Biochemist: A tryptophan sits on a helix in the site this nanobody faces. What surrounds it? The target is ribonuclease P protein subunit p14 from Gadoidei.

Target sequence: MQPAIFERVVVKNSPVYQYMKVSLVLEHVQTKLTAVELKHLITTGLKSLYGEVGAAFPFDLLTFEEDTLTAVLRVYSRGLVRLWSSLTLLGFFQQQRCAFRVLQVSPYLLSLTGNSRDLTLD

Starting nanobody: QVQLQESGGGLVQAGGSLRLSCAASGSISSIAGMGWYRQAPGKQRELVAVINSRGELQADSVKGRFTISRDNAKNTVYLQMDSLRPEDTAVYYCNAVGAGPGGKDYWGQGTQVTVSS

Co-folded model of the target and the binder:
Amino acid sequence: MQPAIFERVVVKNSPVYQYMKVSLVLEHVQTKLTAVELKHLITTGLKSLYGEVGAAFPFDLLTFEEDTLTAVLRVYSRGLVRLWSSLTLLGFFQQQRCAFRVLQVSPYLLSLTGNSRDLTLD
Amino acid sequence: QVQLQESGGGLVQAGGSLRLSCAASGSISSIAGMGWYRQAPGKQRELVAVINSRGELQADSVKGRFTISRDNAKNTVYLQMDSLRPEDTAVYYCNAVGAGPGGKDYWGQGTQVTVSS
Repeated sequence: MQPAIFERVVVKNSPVYQYMKVSLVLEHVQTKLTAVELKHLITTGLKSLYGEVGAAFPFDLLTFEEDTLTAVLRVYSRGLVRLWSSLTLLGFFQQQRCAFRVLQVSPYLLSLTGNSRDLTLD
Repeated sequence: QVQLQESGGGLVQAGGSLRLSCAASGSISSIAGMGWYRQAPGKQRELVAVINSRGELQADSVKGRFTISRDNAKNTVYLQMDSLRPEDTAVYYCNAVGAGPGGKDYWGQGTQVTVSS
């Protein structure tokens, strides 16, 4: 009786995550940047790549160290090339030059630090 | 609008080498980045390497052994796989990310790599 249901069976809708450790390098090294501003900058990069669909692209900012401008992001595994490409193609923050450096990518959060004590999960 | 054609998979002995190719055709000027993923039986699909006009990155599990590169004249991305181990056995998928409004992901069909001990 259920031919339409088998067409809609997406057996694996569960997210498969990967974690990305990044740092932001700014032309003006004394510029301060909050976690909210960092997330907005990343979203701006996604929007630049994808237009308005990019504004809704899901990722999580898990940690942000303001002194080093270092962050850990969580993203669906299938979307990692999108996020990486958006980050690496970003060139400006508030009219100054910037660059993201992607330091590590892992399916396991603990692998990113070498020290499990340095990360905080939501 | 973009088609990805993978090649170069197969069976190889541990310690050996293999080069995967992913040729892109169609609306390729819209491609903002490309990468390789892999999925072994019973494991998560994981990123292996990415490349775009600004650089490349290999995942930690393959650093020092795998190299991603691009031939712009052929619109082809390569994954050079050296010092292969049995745990590298997986289906390898090429991925491309399209730029622009409503940007799209494109995926190859996958190519099997099997590393025997």

Structural biologist: That is Trp84, in a largely helical patch of the target with Leu49, Tyr50, Val81, Arg82 and Thr88. The nanobody meets it with all three CDR loops and some framework. Numbering is sequential along each chain. The structures and binding effects are all model predictions, and experiments might show something different.

Biochemist: The first step is G33L. In CDR1, Gly33 only grazes target Val81 and Ser85. How does leucine fare?

Structural biologist: It scores far below the starting design, which remains the baseline. No reliable binding pose emerges, possibly because leucine is too long for the space against that helix.

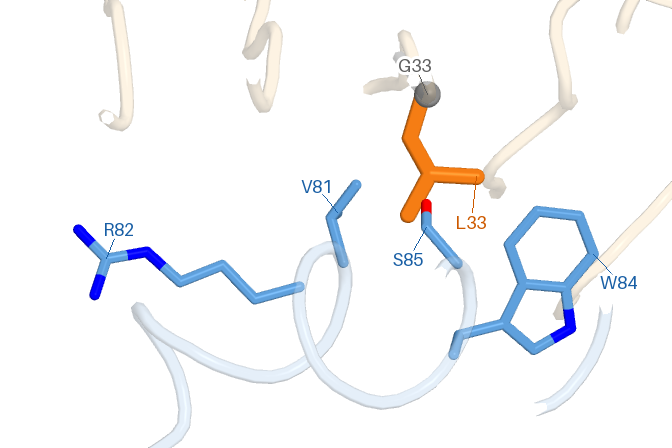
G33L laid onto the earlier pose, with the old residue gray, the new one orange, and target Val81, Arg82, Trp84 and Ser85 blue. Each close-up shows one of several predicted models, with close polar atoms joined by dashes; only those that persist from model to model count as bonds in the text.

Biochemist: What about N52D+G98V+G100R+P101L? Binder Asn52 rests on target Trp84 and hydrogen-bonds to Thr88. In CDR3, Gly100 shares a backbone hydrogen bond with target Leu49, while binder Gly98 and Pro101 skim the stretch around target Tyr50.

Structural biologist: Predicted affinity is much lower, and the nanobody cannot be placed with confidence. A charge beside the tryptophan or a reshaped CDR3 could be responsible, but the mutations cannot be separated.

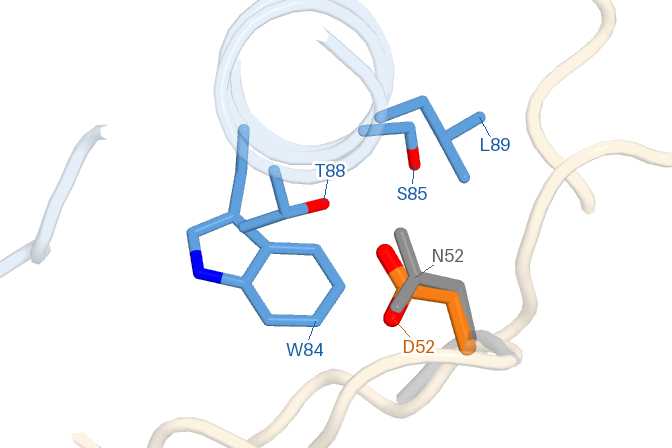
N52D laid onto the earlier pose, with target Trp84, Ser85, Thr88 and Leu89.

Biochemist: And R54G? Arg54 in CDR2 lies against target Thr88 and Leu89, hydrogen-bonding to the threonine's backbone.

Structural biologist: That scores below the baseline, with no dependable pose. Glycine has no side chain to supply those contacts, and it may also loosen the loop.

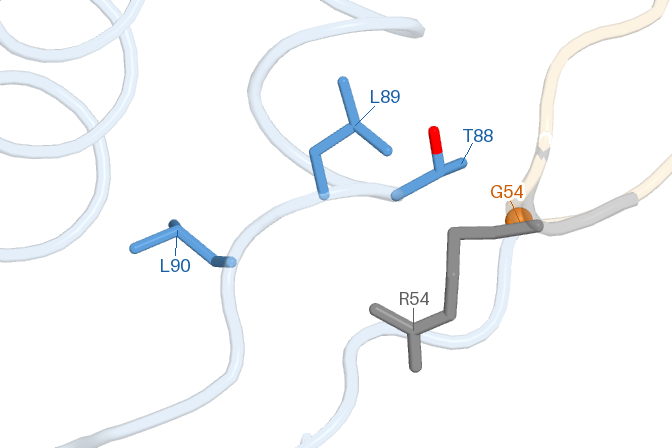
R54G beside target Thr88, Leu89 and Leu90.

Biochemist: In CDR3, Gly102 makes a backbone-to-backbone hydrogen bond with target Tyr50. What does G102S do?

Structural biologist: It lowers predicted affinity and leaves the pose uncertain. Glycine allows backbone angles that other residues find costly, and the loop may need them to make that bond.

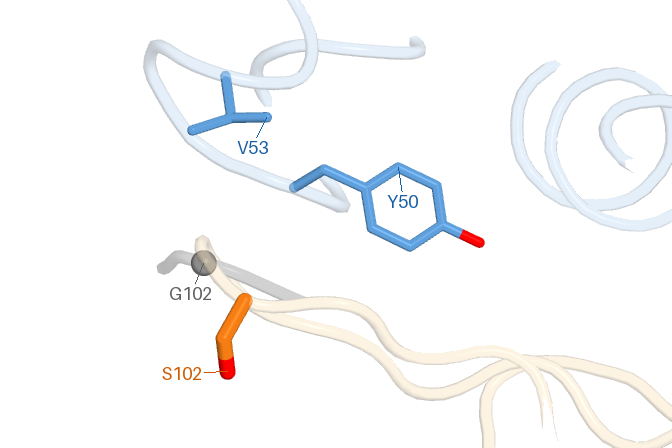
G102S with target Tyr50 and Val53.

Biochemist: Next is L57M, where Leu57 of CDR2 sits against target Trp84, Val102 and Val105.

Structural biologist: This scores far above the baseline and replaces it. Met57 keeps those contacts and adds target Leu103 and Gln104. Methionine is still hydrophobic but longer and unbranched, so it probably settles along that stretch more easily.

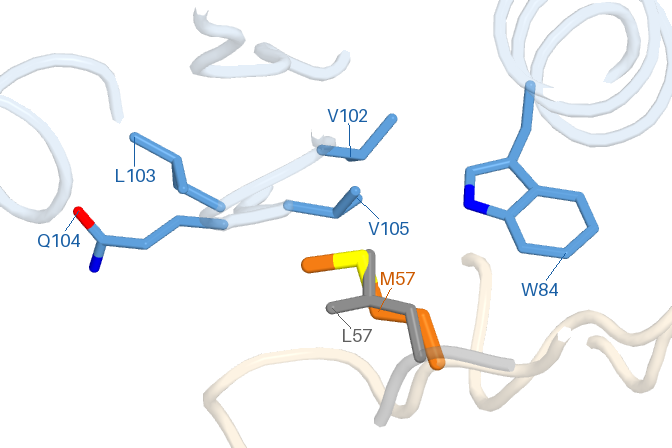
L57M with target Trp84 and the stretch from Val102 to Val105.

Biochemist: On top of that comes A32V+V50L+R54T+G103N. Binder Ala32 touches target Leu49 and bonds through its backbone to Ser85. Binder Val50 meets target Val81 and Trp84, binder Arg54 holds its original contacts, and binder Gly103 brushes target Tyr50 and Arg82.

Structural biologist: The combination scores far below the baseline and gives no trustworthy pose. Crowding from three larger side chains is plausible, as is losing the arginine's reach, but neither is isolated.

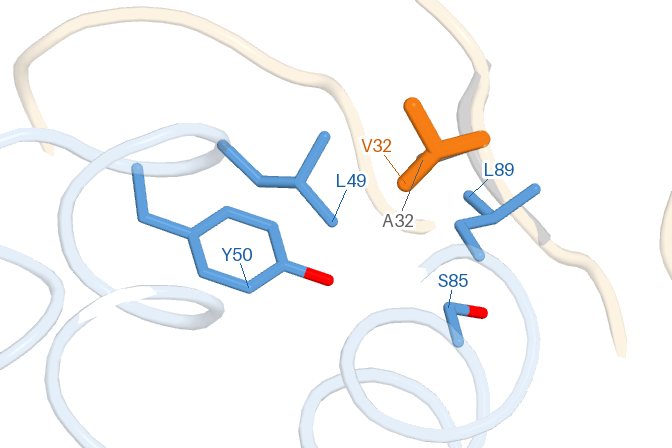
A32V among target Leu49, Tyr50, Ser85 and Leu89.

Biochemist: G33V returns to the CDR1 glycine that just reaches target Val81 and Ser85. What happens with valine?

Structural biologist: Predicted affinity is higher, and Val33 joins Met57 in the baseline. It nestles against target Val81, Trp84 and Ser85, suggesting a hollow that fits valine but not the longer leucine. Elsewhere, binder Gln44 and Gly102 gain hydrogen bonds to target Ser14 and Arg82, respectively. Binder Leu47 picks up target Val81, while binder Tyr37 loses part of its hold, so the effect may not be purely local.

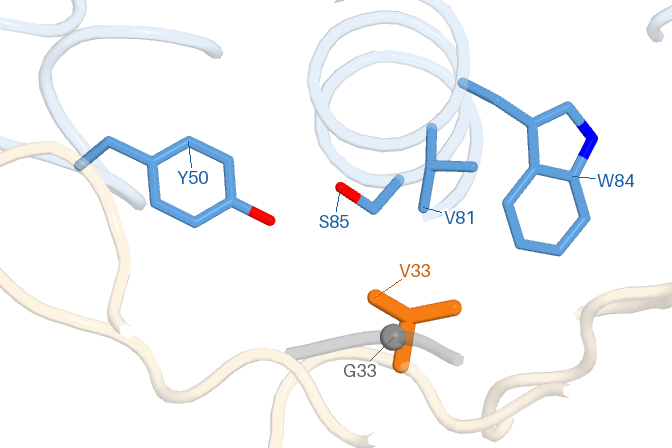
G33V with target Tyr50, Val81, Trp84 and Ser85.

Biochemist: How about I51F? Ile51 in CDR2 has only glancing contact with target Trp84.

Structural biologist: It scores below the baseline. Phenylalanine engages the tryptophan no better, and binder Val33 loses its packing against target Trp84 and Ser85. The bulky ring may push neighbouring CDR1 out of position.

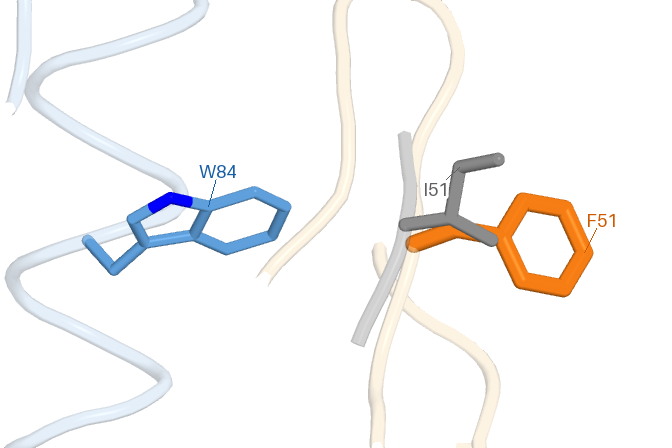
I51F near target Trp84.

Biochemist: Then I51L+G55H+E56L+V97T. The three CDR2 residues hardly reach target Trp84, while Val97 in CDR3 presses against target Tyr50 and Arg82.

Structural biologist: Here predicted affinity is far lower. His55 does contact target Trp84 and Thr88, bonding to the latter's backbone, but Thr97 only grazes valine's former partners. Binder Ala32, Val33 and Arg54 also lose packing against target Leu49, Ser85 and Thr88, respectively. A polar threonine may suit that spot poorly, though any of the four mutations could contribute.

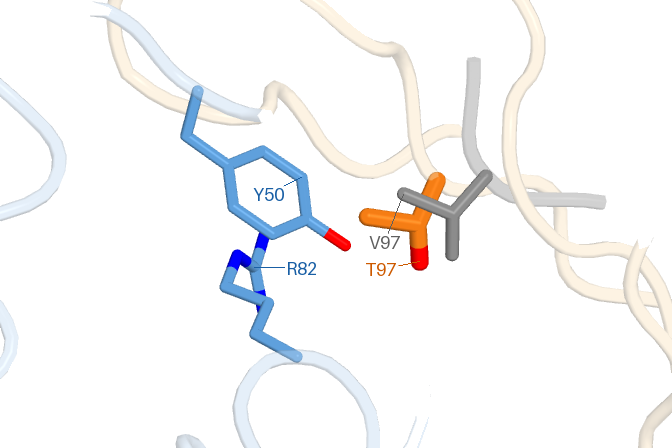
V97T with target Tyr50 and Arg82.

Biochemist: G102S comes up again on this baseline, where the glycine's backbone bonds to both Tyr50 and Arg82 of the target. What is the result?

Structural biologist: Once more it scores below the baseline. Ser102 makes no stable contact, and binder Gln44 loses its bond to target Ser14. Both results fit a loop shape that depends on glycine.

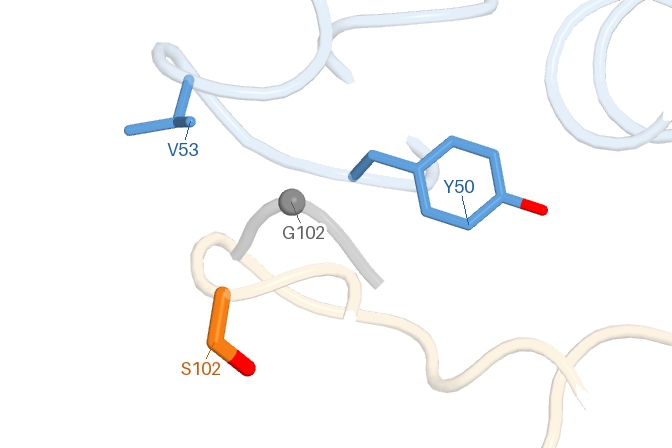
G102S near target Tyr50 and Val53.

Biochemist: S53A removes a hydroxyl in CDR2, where Ser53 lightly touches target Leu89. Does it matter?

Structural biologist: Predicted affinity is essentially unchanged, so the baseline stays. Alanine has no lasting contact with the target, and the serine's light touch apparently contributes little.

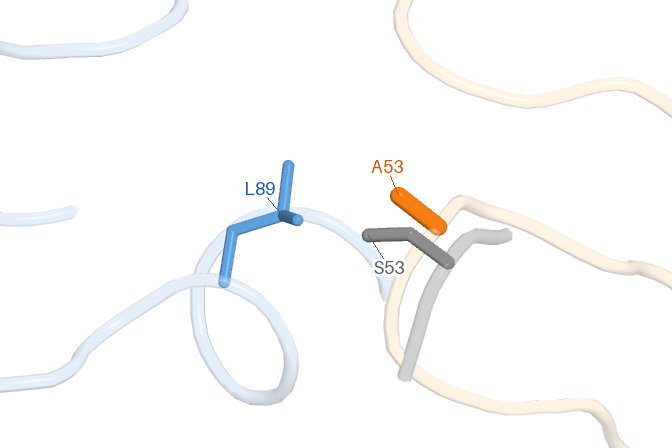
S53A beside target Leu89.

Biochemist: What of A32D+R54L+G55D+E56G? Binder Ala32 leans on target Leu49, and binder Arg54 on target Thr88 and Leu89. In CDR2, Gly55 and Glu56 skim target Trp84.

Structural biologist: That set scores far below the baseline, without a convincing pose. Burying aspartates beside leucine and tryptophan would be costly, which is one possible explanation, but the arginine is lost at the same time.

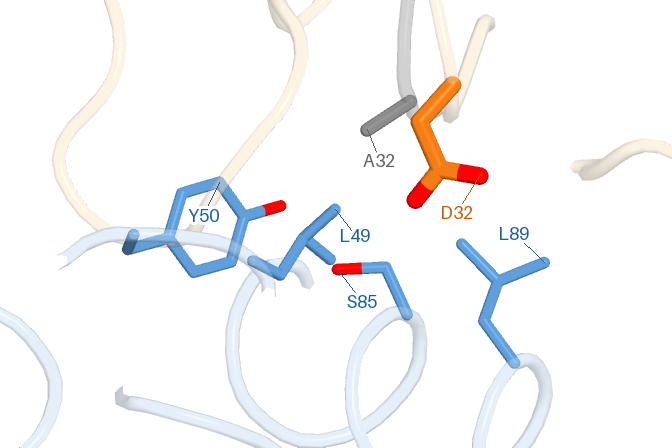
A32D laid onto the earlier pose, with target Leu49, Tyr50, Ser85 and Leu89.

Biochemist: Now G100H, at the CDR3 glycine whose backbone bonds to that of target Leu49.

Structural biologist: Predicted affinity is lower. His100 keeps the bond and adds contact with target Tyr50 and Gly51, but binder Gly102 loses its bonds to target Tyr50 and Arg82. The new packing seems to cost more further along the loop than it gains.

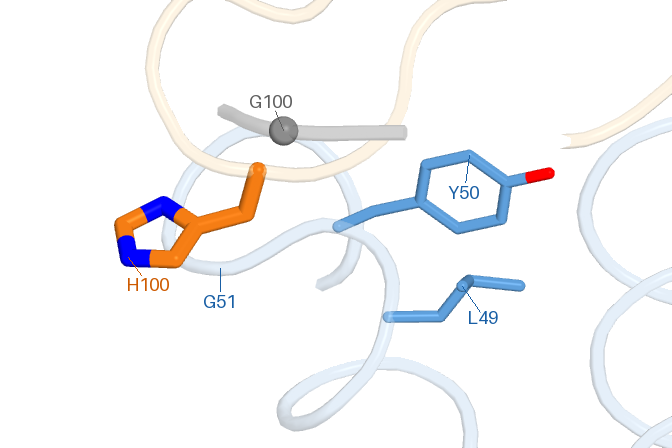
G100H with target Leu49, Tyr50 and Gly51.

Biochemist: How does M34I+V50I+G55A+E56S do? Met34 in CDR1 has no persistent target contact. In CDR2, Val50 rests on target Val81 and Trp84, and its loop neighbours Gly55 and Glu56 just brush the tryptophan.

Structural biologist: It scores above the baseline, and all four mutations carry forward. Ile50 keeps valine's partners, and Ala55 now sits against target Trp84 and Thr88. Binder Ile34 stays off the target, and Ser56 remains marginal. A little more hydrocarbon around the tryptophan may improve the fit, though no single mutation can take the credit.

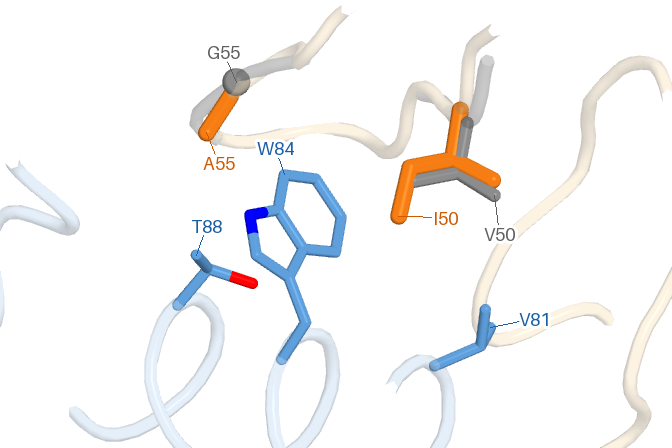
V50I+G55A with target Val81, Trp84 and Thr88.

Biochemist: S56A changes that new serine, at the fringe of target Trp84. What follows?

Structural biologist: It scores level with the baseline and is not kept. Alanine makes the same faint contact, so the hydroxyl seems dispensable.

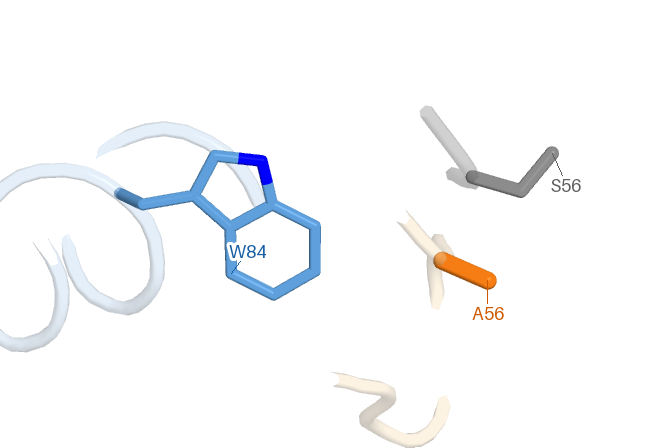
S56A near target Trp84.

Biochemist: And S56D, putting a negative charge at the same lightly touching position?

Structural biologist: Predicted affinity hardly moves, and serine stays. Aspartate also only skims target Trp84. This side chain probably faces mostly solvent, where a charge is easily accommodated.

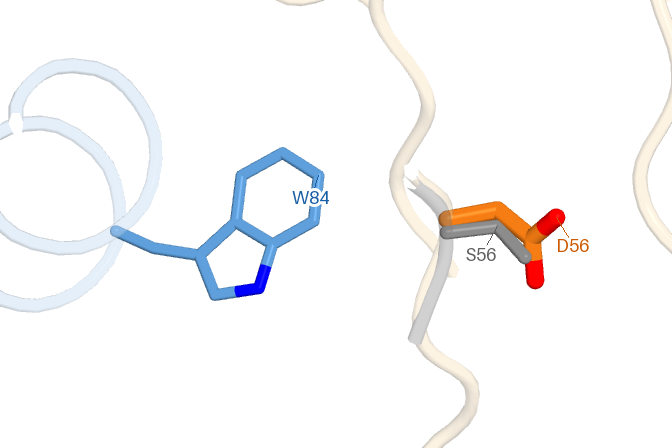
S56D near target Trp84.

Biochemist: Consider I50R+G98W+G100A+G103A. Binder Ile50 lies on target Val81 and Trp84. Of the CDR3 glycines, Gly98 grazes target Tyr50, while the backbones of Gly100 and Gly103 bond to target Leu49 and Arg82, respectively.

Structural biologist: The variant scores far below the baseline, and its placement is unresolved. Arginine would bring charge into a hydrophobic contact, and replacing three glycines could distort CDR3. Either or both may be to blame.

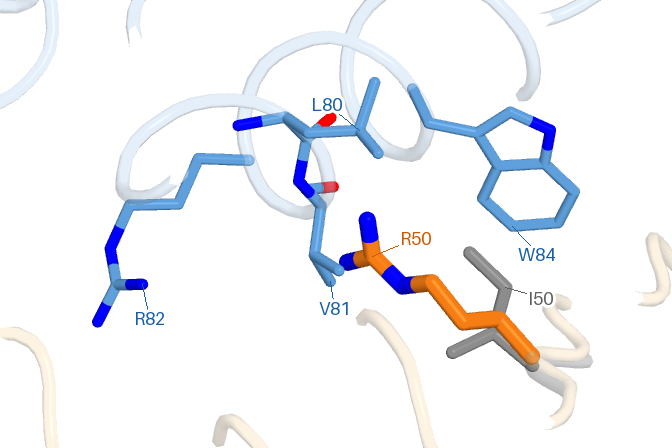
I50R laid onto the earlier pose, with target Leu80, Val81, Arg82 and Trp84.

Biochemist: Which design comes out best overall?

Structural biologist: The one carrying G33V+M34I+V50I+G55A+E56S+L57M. Its predicted affinity is far higher than the starting design's, and its interface is modelled with confidence.

Final sequence: QVQLQESGGGLVQAGGSLRLSCAASGSISSIAVIGWYRQAPGKQRELVAIINSRASMQADSVKGRFTISRDNAKNTVYLQMDSLRPEDTAVYYCNAVGAGPGGKDYWGQGTQVTVSS

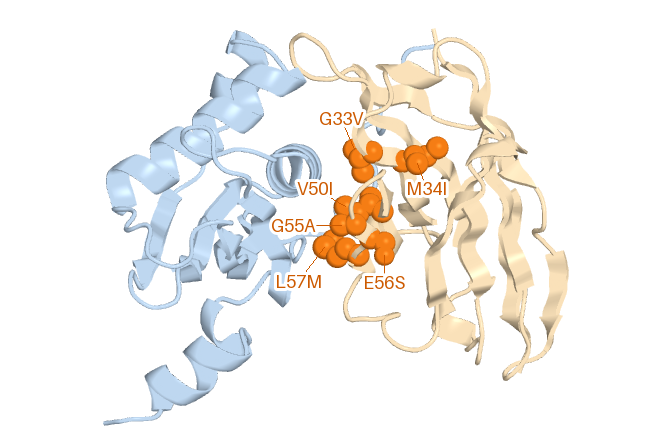
The whole final complex, with the target pale blue, the binder pale orange and side chains that differ from the start as orange spheres.

Biochemist: So what does this target want from a binder?

Structural biologist: The predictions favor closely fitted hydrophobic side chains around target Val81 and Trp84. The clearest cases are a flexible methionine at binder position 57 and a compact valine at 33, with Ile50 and Ala55 supported only as part of a group. Binder Asn52 and Arg54 cover target Thr88 and Leu89, the asparagine supplying a hydrogen bond.

In CDR3, they favor keeping Val97 against target Tyr50 and Arg82, and binder Asp105 in a salt bridge with that arginine. Binder glycines 100, 102 and 103 provide backbone hydrogen bonds to target Leu49, Tyr50 and Arg82.

Binder positions 53 and 56 tolerate the small replacements tried. The predictions disfavor leucine at 33, phenylalanine at 51, glycine at 54, and replacing Gly100 or Gly102. Less certainly, since the evidence comes from combined mutations, they also argue against new charges beside the hydrophobic patch.